# Substitutions in a nanobody designed against IraM

The target was the anti-adapter protein IraM from Enterobacteriaceae.

Target sequence: MEWSVENNLVCPTTGTAFALTSGAENLKFILWYKGDYFLRTGSVISPEDSGVLANGKKRNIKILHVFPYSNALWASFHNRIDCPGNGVVTINHCARQQQCVFTLCPYGARTVTG

Starting nanobody, numbered sequentially along the chain: EVQLVESGGGVVQPGGSLRLSCAASGFTVSTWYMYWYRQAAGIERELIASISEDGGIFYVDSVKGRFTISRDNSENTMYLQMNSLRAEDTGLYYCAAYRSLSNVSPSGNGFYWGQGTLVTVSS

This is the structural model for those sequences.
Amino acid sequence: MEWSVENNLVCPTTGTAFALTSGAENLKFILWYKGDYFLRTGSVISPEDSGVLANGKKRNIKILHVFPYSNALWASFHNRIDCPGNGVVTINHCARQQQCVFTLCPYGARTVTG
Amino acid sequence: EVQLVESGGGVVQPGGSLRLSCAASGFTVSTWYMYWYRQAAGIERELIASISEDGGIFYVDSVKGRFTISRDNSENTMYLQMNSLRAEDTGLYYCAAYRSLSNVSPSGNGFYWGQGTLVTVSS
């Protein structure tokens, strides 16, 4: 079963992320996950018994939870998660937030100090 | 056949406690994702707590620190312990269960709901 990633929200305080995914026939789920591989719009995932394939390769992705999609739930995650890279097309520079745990930004942004 | 039956709702004063139960049949509670939702009058159901198949727990901010989700595999039952209840916790409480992303069939989504149990917090 393949799922397409429609959006992703990085949580800078926990080091986890939420992926909005779609499958066959209007099935949509929000995946809460962690690991060293961050999903992007257009990624294709296949959950398997022994792990997660992303874009055809086994990746270090651990699914923490799965939620049925609702607009209200997705909006609540988006509103609670304070990462400047969420919801923008590109981000080149990011002032390090007080509680951001990533030393290497999942969105590729640089800190203000370089 | 998968069935979920909630119980334990009732009337309680602000600051009080209730424990909700969700008895499951047709599957083993420790092998599925399980959820508590609530629905206040005129509002869509909202997720409040969940427990993953391997025991990972999620709470929304409005209940974190006050509510505790748990499972008892020997009774095949999920619980929600609700402490420090407030008037805004009033609503119909549903349990739900989801089988797995890897086992979702094209004709079904693998997601199941109970019928709900009413919680009223009032003085």

All structures and binding effects described here were predicted by computation, and none was measured.

(1) The first variant changed Tyr35 to Phe in CDR1 of the nanobody. The tyrosine lay against IraM's His65, Val66, Phe67 and Pro68 and hydrogen-bonded to the Val66 backbone. Predicted binding was weaker, so the starting sequence remained the working design. No reliable complex emerged, but since phenylalanine lacks only the hydroxyl, the lost hydrogen bond was the likely cause.

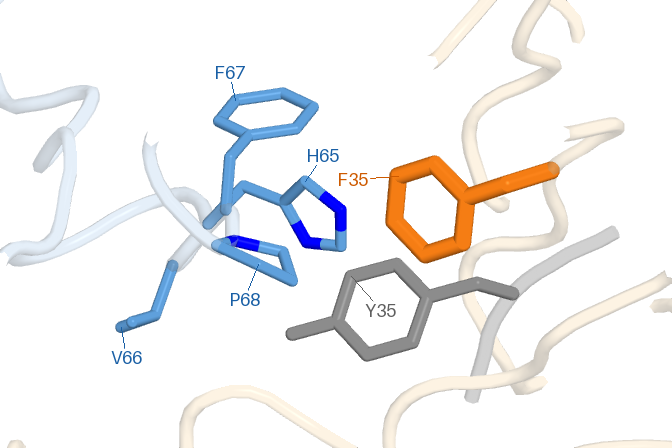
Tyr35 to Phe, with the old side chain gray, the new one orange, and target residues His65, Val66, Phe67 and Pro68 blue. These views use one predicted model apiece and draw its polar contacts as dashes; a bond that most other predictions lack is treated as absent in the text.

(2) The substitution Phe58 to Asn replaced a CDR2 ring that rested on the target's Phe67 and Phe77. This variant came out behind in the prediction. Its placement on IraM was uncertain, though a small polar amide would plausibly make a poor partner for two aromatic rings.

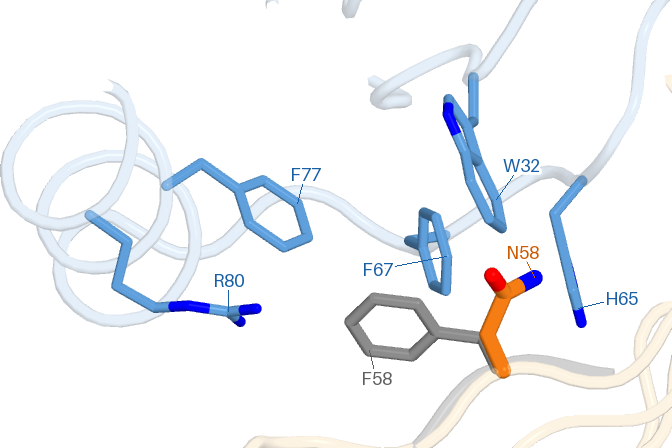
Phe58 to Asn, superposed on the earlier design's pose, near target residues Phe67 and Phe77.

(3) In CDR3, Gly108 to Asn added a side chain where the nanobody only grazed IraM's Leu27. Predicted affinity was essentially unchanged, and the glycine was kept. The asparagine found no lasting partner on the target, which probably explained its lack of effect.

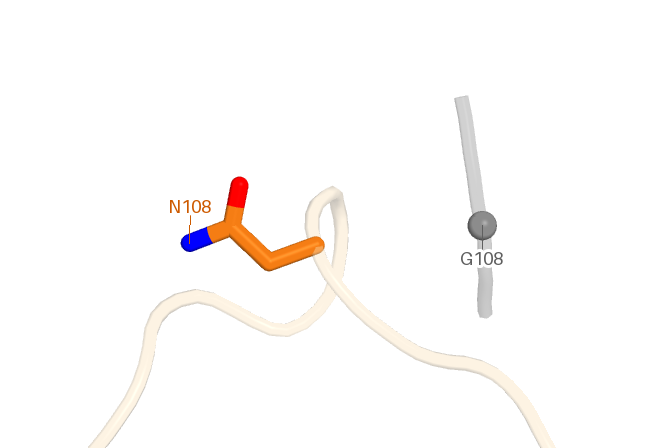
Gly108 to Asn, with the old binder superposed on the new pose and no target residue close enough to draw.

(4) Tyr33 to Leu altered a CDR1 residue that sat against His65 and Val66 on a strand of the target. The variant scored below the working design. With no dependable model of the complex, the reason could only be inferred: a branched leucine may cover this stretch less well than a flat ring.

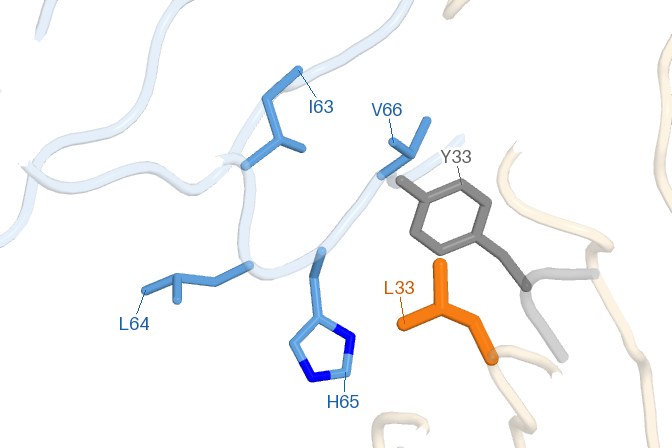
Tyr33 to Leu beside target residues Ile63, Leu64, His65 and Val66.

(5) Gly110 to Ser changed a CDR3 position that had no consistent contact with IraM. The variant scored about level with the working design and was not retained. The serine also stayed clear of the target, and a new contact between the nanobody's Val104 and IraM's Met1 brought no evident benefit.

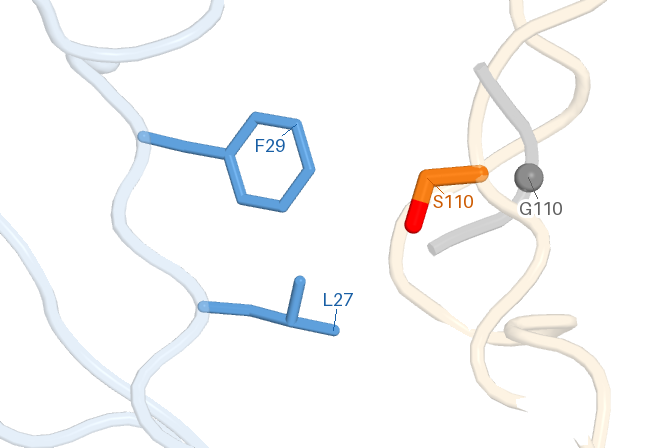
Gly110 to Ser, with target residues Leu27 and Phe29.

(6) Ser50 to Tyr enlarged a CDR2 residue that both touched and hydrogen-bonded to the target's His65. Predicted affinity was lower, and the serine stayed. The variant could not be placed with confidence. Tyrosine holds its hydroxyl much farther from the backbone, so it probably could neither reproduce the bond nor fit the space.

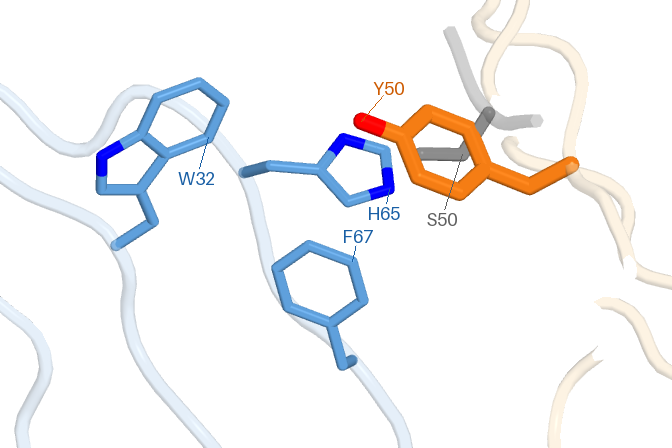
Ser50 to Tyr near target residues Trp32, His65 and Phe67.

(7) Val104 to Arg put a long, charged side chain at a CDR3 position that leaned on IraM's Trp3. The prediction hardly moved, and the valine was kept. The arginine made no stable contact, and the nanobody's Asn109 parted from the target's Leu27, suggesting that neither lost contact contributed much.

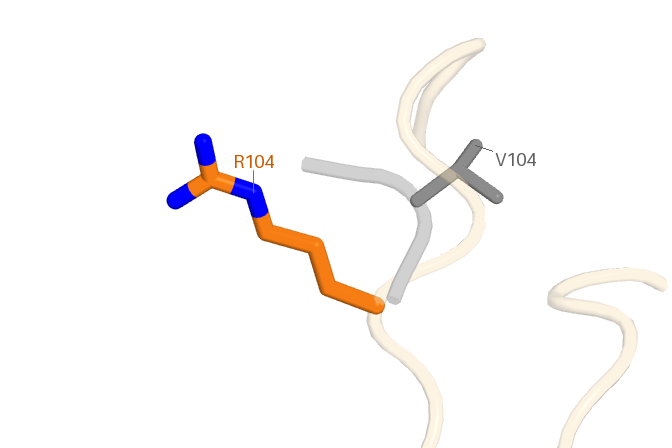
Val104 to Arg, with the old binder superposed on the new pose and no target residue within drawing range.

(8) Tyr35 to Gly removed the CDR1 side chain that spanned IraM's His65 through Pro68 and bonded to the Val66 backbone. Predicted binding was weaker than for the working design, and no trustworthy pose was found. Glycine offered neither ring nor hydroxyl, so the result agreed with the inference that this position needed the complete tyrosine.

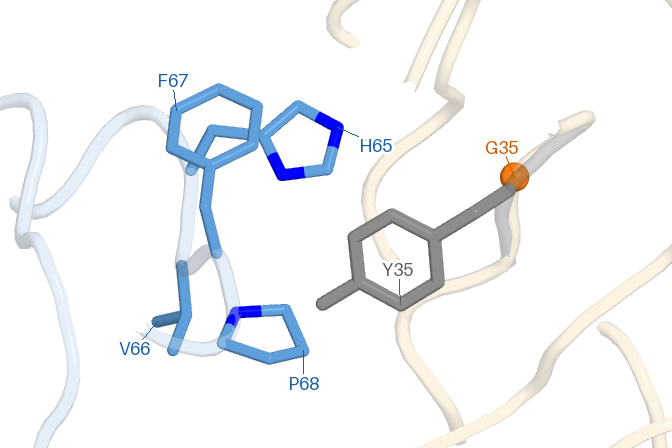
Tyr35 to Gly, superposed on the earlier design's pose, with target residues His65 through Pro68.

(9) Ser50 to Thr added one methyl group to the CDR2 residue that hydrogen-bonded to IraM's His65. The variant came out behind in the prediction. Its binding geometry was unresolved, but because threonine retains a hydroxyl, the result suggested that even a small branch could crowd the site or misdirect the bond.

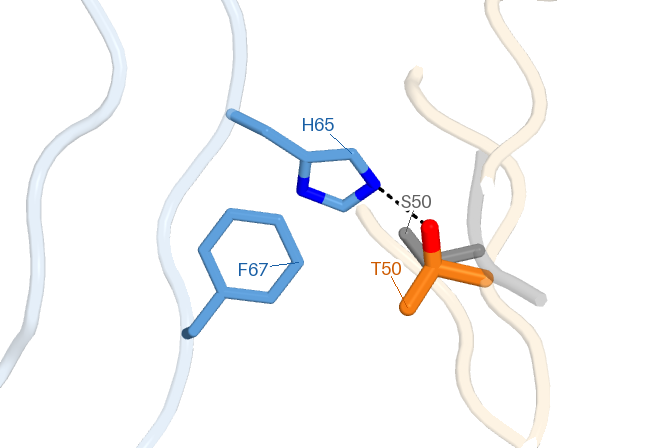
Ser50 to Thr beside target residues His65 and Phe67.

(10) Gly56 to Ile placed a branched hydrocarbon side chain in CDR2, where the glycine had only brushed the target's His65. Predicted binding was far stronger, and this variant became the working design. The isoleucine settled against IraM's Trp32 and Leu64, probably burying nonpolar surface that glycine could not reach. This apparently outweighed the loss of contact between the nanobody's Asn109 and the target's Leu27.

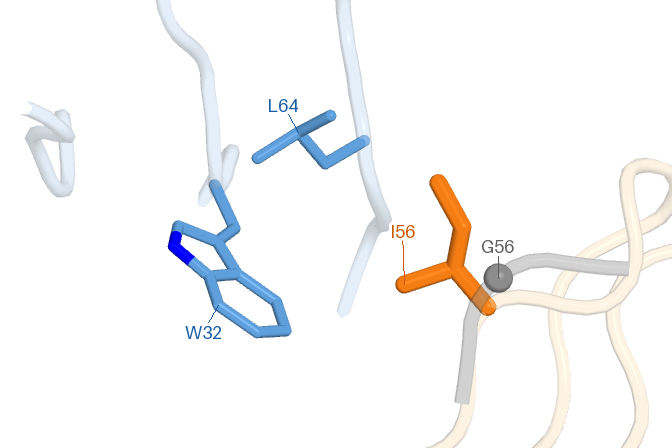
Gly56 to Ile with target residues Trp32 and Leu64.

(11) With Ile56 in place, Ser50 to Phe exchanged the nanobody hydroxyl that bonded to IraM's His65 for an aromatic ring. The variant scored far below the working design and gave no reliable complex. Phenylalanine could not supply the serine's hydrogen bond and was probably too bulky as well.

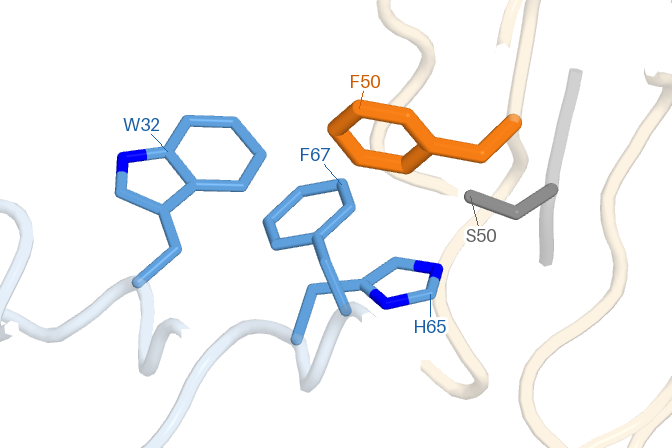
Ser50 to Phe near target residues Trp32, His65 and Phe67.

(12) Pro106 to Gly replaced a rigid CDR3 residue that touched the target's Met1. Predicted affinity stayed about the same, so the proline remained. The glycine held no steady contact, implying that neither the proline's stiffness nor its contact with the end of the target chain mattered greatly.

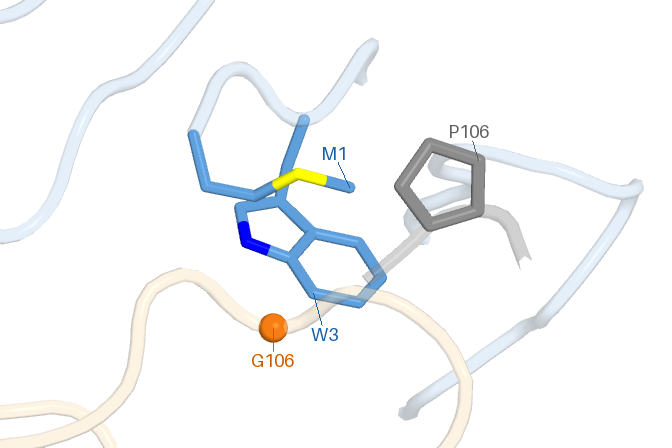
Pro106 to Gly, with the old binder superposed on the new pose, near target residues Met1 and Trp3.

(13) Tyr98 to Leu trimmed a CDR3 residue that lay against IraM's Phe29 and Val66. The variant came out ahead in the prediction and became the working design. Leucine kept the Phe29 contact, while the nanobody's Ser102 gained a hydrogen bond to the backbone of the target's Pro47. The nanobody's Val104 also reached IraM's Leu27 and Phe29. A smaller but still nonpolar side chain may have let the loop sit closer.

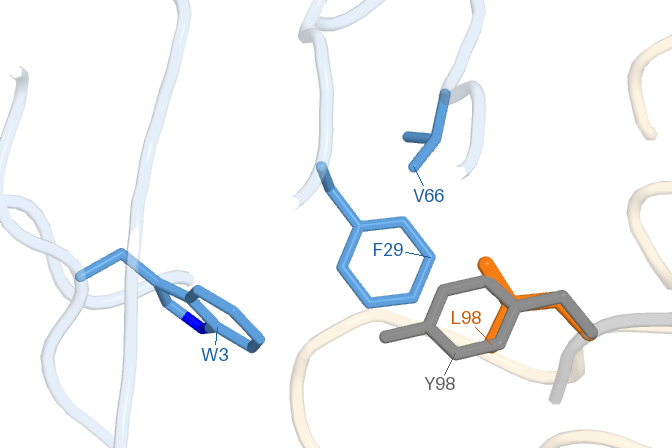
Tyr98 to Leu among target residues Trp3, Phe29 and Val66.

(14) Glu53 to Arg reversed the charge of a CDR2 residue with no persistent target contact. The two designs were roughly tied in the prediction, and the glutamate was kept. Arginine likewise engaged nothing on IraM, which probably made the charge unimportant. In CDR3, Ser102 lost its bond to the target's Pro47 and Val104 left the target's Leu27, so those contacts appeared dispensable.

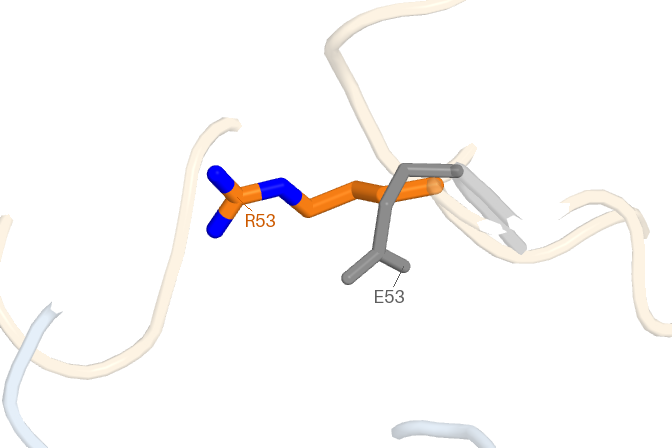
Glu53 to Arg, with no target residue near enough to be shown.

(15) Ser50 to Phe was next made in the nanobody carrying both Ile56 and Leu98, where the serine still hydrogen-bonded to IraM's His65. Predicted affinity was much lower, and the complex could not be modelled with confidence. The change in CDR3 had evidently done nothing to make a large ring acceptable here.

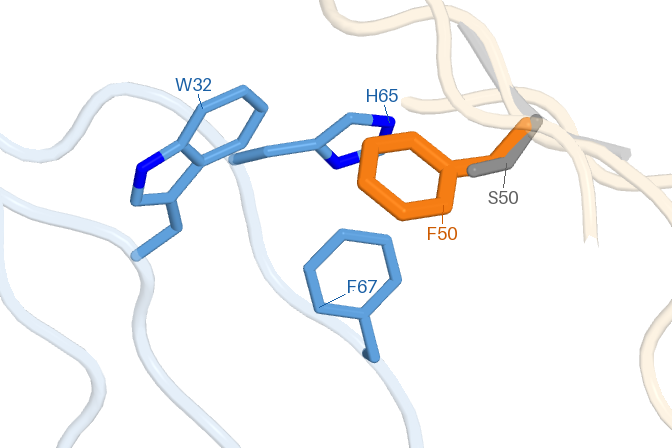
Ser50 to Phe, superposed on the earlier design's pose, with target residues Trp32, His65 and Phe67.

(16) Tyr33 to Phe removed the hydroxyl from the CDR1 ring that covered the target's His65 and Val66. Predicted binding was about as strong as before, and the tyrosine was retained. Phenylalanine preserved both contacts. Read alongside the leucine variant, this indicated that the ring mattered at position 33 and the hydroxyl did not, in contrast to position 35.

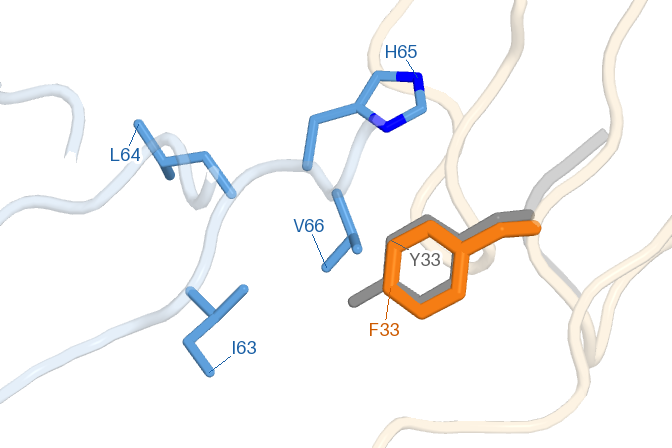
Tyr33 to Phe beside target residues Ile63, Leu64, His65 and Val66.

(17) Ile56 to Tyr introduced an aromatic ring where CDR2 met IraM's Trp32 and Leu64. The variant scored about even with the working design, which kept its isoleucine. Tyrosine touched the same two residues, so this patch seemed to reward nonpolar coverage without demanding one particular shape.

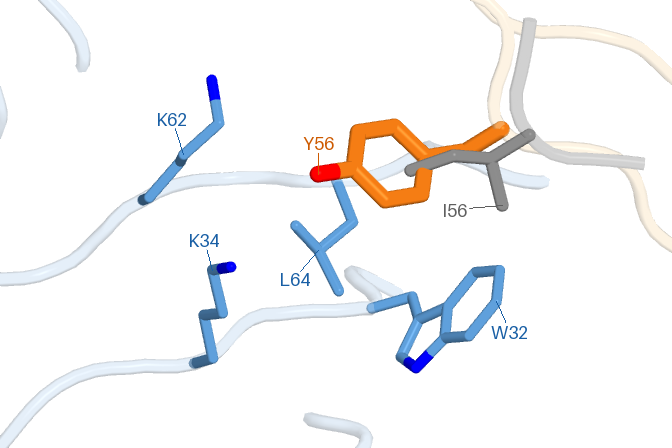
Ile56 to Tyr with target residues Trp32, Lys34, Lys62 and Leu64.

(18) Leu98 to Arg brought a positive charge to the CDR3 position resting on the target's Phe29. Predicted binding was weaker, and the leucine stayed. Arginine lost that contact and only skimmed IraM's Val66, probably because a charged group suited this nonpolar patch poorly. Elsewhere, the nanobody's Tyr35 and Asn109 regained contacts with the target's Phe67 and Leu27, respectively, while its Ser102 and Val104 each lost one.

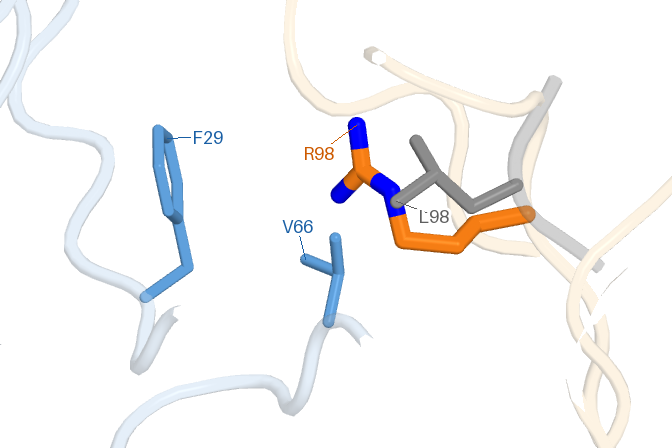
Leu98 to Arg near target residues Phe29 and Val66.

(19) Phe111 to Leu replaced a CDR3 ring that lay on IraM's Pro68. Predicted affinity was higher, and the substitution joined the working design. Leucine touched the target's Phe29 as well as Pro68, and the backbone of the nanobody's Leu101 gained a hydrogen bond to IraM's Trp3. The nanobody's Val104 traded the target's Leu27 and Phe29 for Met1, and framework residue Leu47 lost contact with IraM's Leu73. The smaller, branched side chain may have fitted better between its two partners.

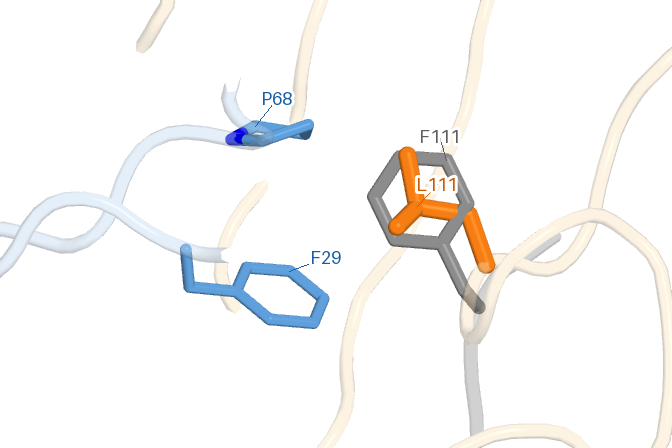
Phe111 to Leu with target residues Phe29 and Pro68.

The best design overall carried Gly56 to Ile, Tyr98 to Leu and Phe111 to Leu. Its predicted binding was far stronger than that of the starting nanobody, and its interface was modelled with confidence.

Final sequence: EVQLVESGGGVVQPGGSLRLSCAASGFTVSTWYMYWYRQAAGIERELIASISEDGIIFYVDSVKGRFTISRDNSENTMYLQMNSLRAEDTGLYYCAALRSLSNVSPSGNGLYWGQGTLVTVSS

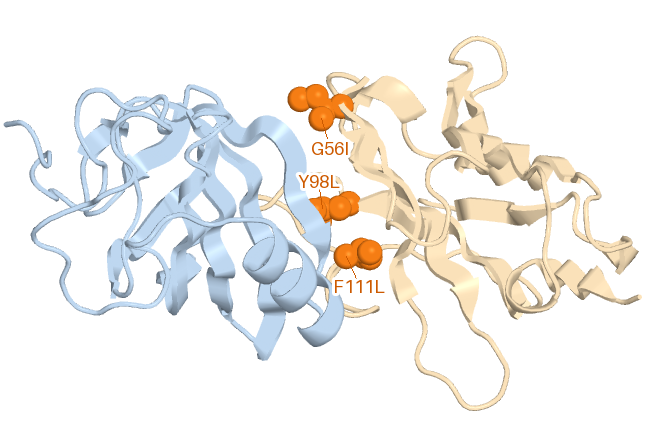
The final complex, with IraM pale blue, the nanobody pale orange, and the side chains that differ from the start as orange spheres.

Taken together, the predictions favored a binder that met IraM's strand from Lys62 to Pro68 with precise hydrogen bonds and covered the nonpolar patches around it. Along that strand, they favored a nanobody with tyrosine at position 35 to bond to the target's Val66 backbone, serine at 50 to bond to its His65, and an aromatic ring at 33. In CDR2, they favored phenylalanine at 58 against IraM's Phe67, Leu73 and Phe77, and a sizeable hydrophobic side chain at 56, either isoleucine or tyrosine, over its Trp32 and Leu64. Filling position 56 gave the largest predicted gain.

In CDR3, leucine was preferred to the original aromatic residues at 98 and 111, both beside the target's Phe29. The final model also placed the nanobody's Leu101 among IraM's Trp3, Phe29, Leu31, Pro47 and Val66, and paired the nanobody's Asp54 and Asp61 in salt bridges with the target's Lys62 and Arg80, although no variant tested these positions. The substitutions tried at nanobody positions 53, 104, 106, 108 and 110 made little difference. The predictions argued against enlarging the serine at 50, removing the hydroxyl at 35 or the ring at 33, and putting a small polar residue at 58 or a positive charge at 98.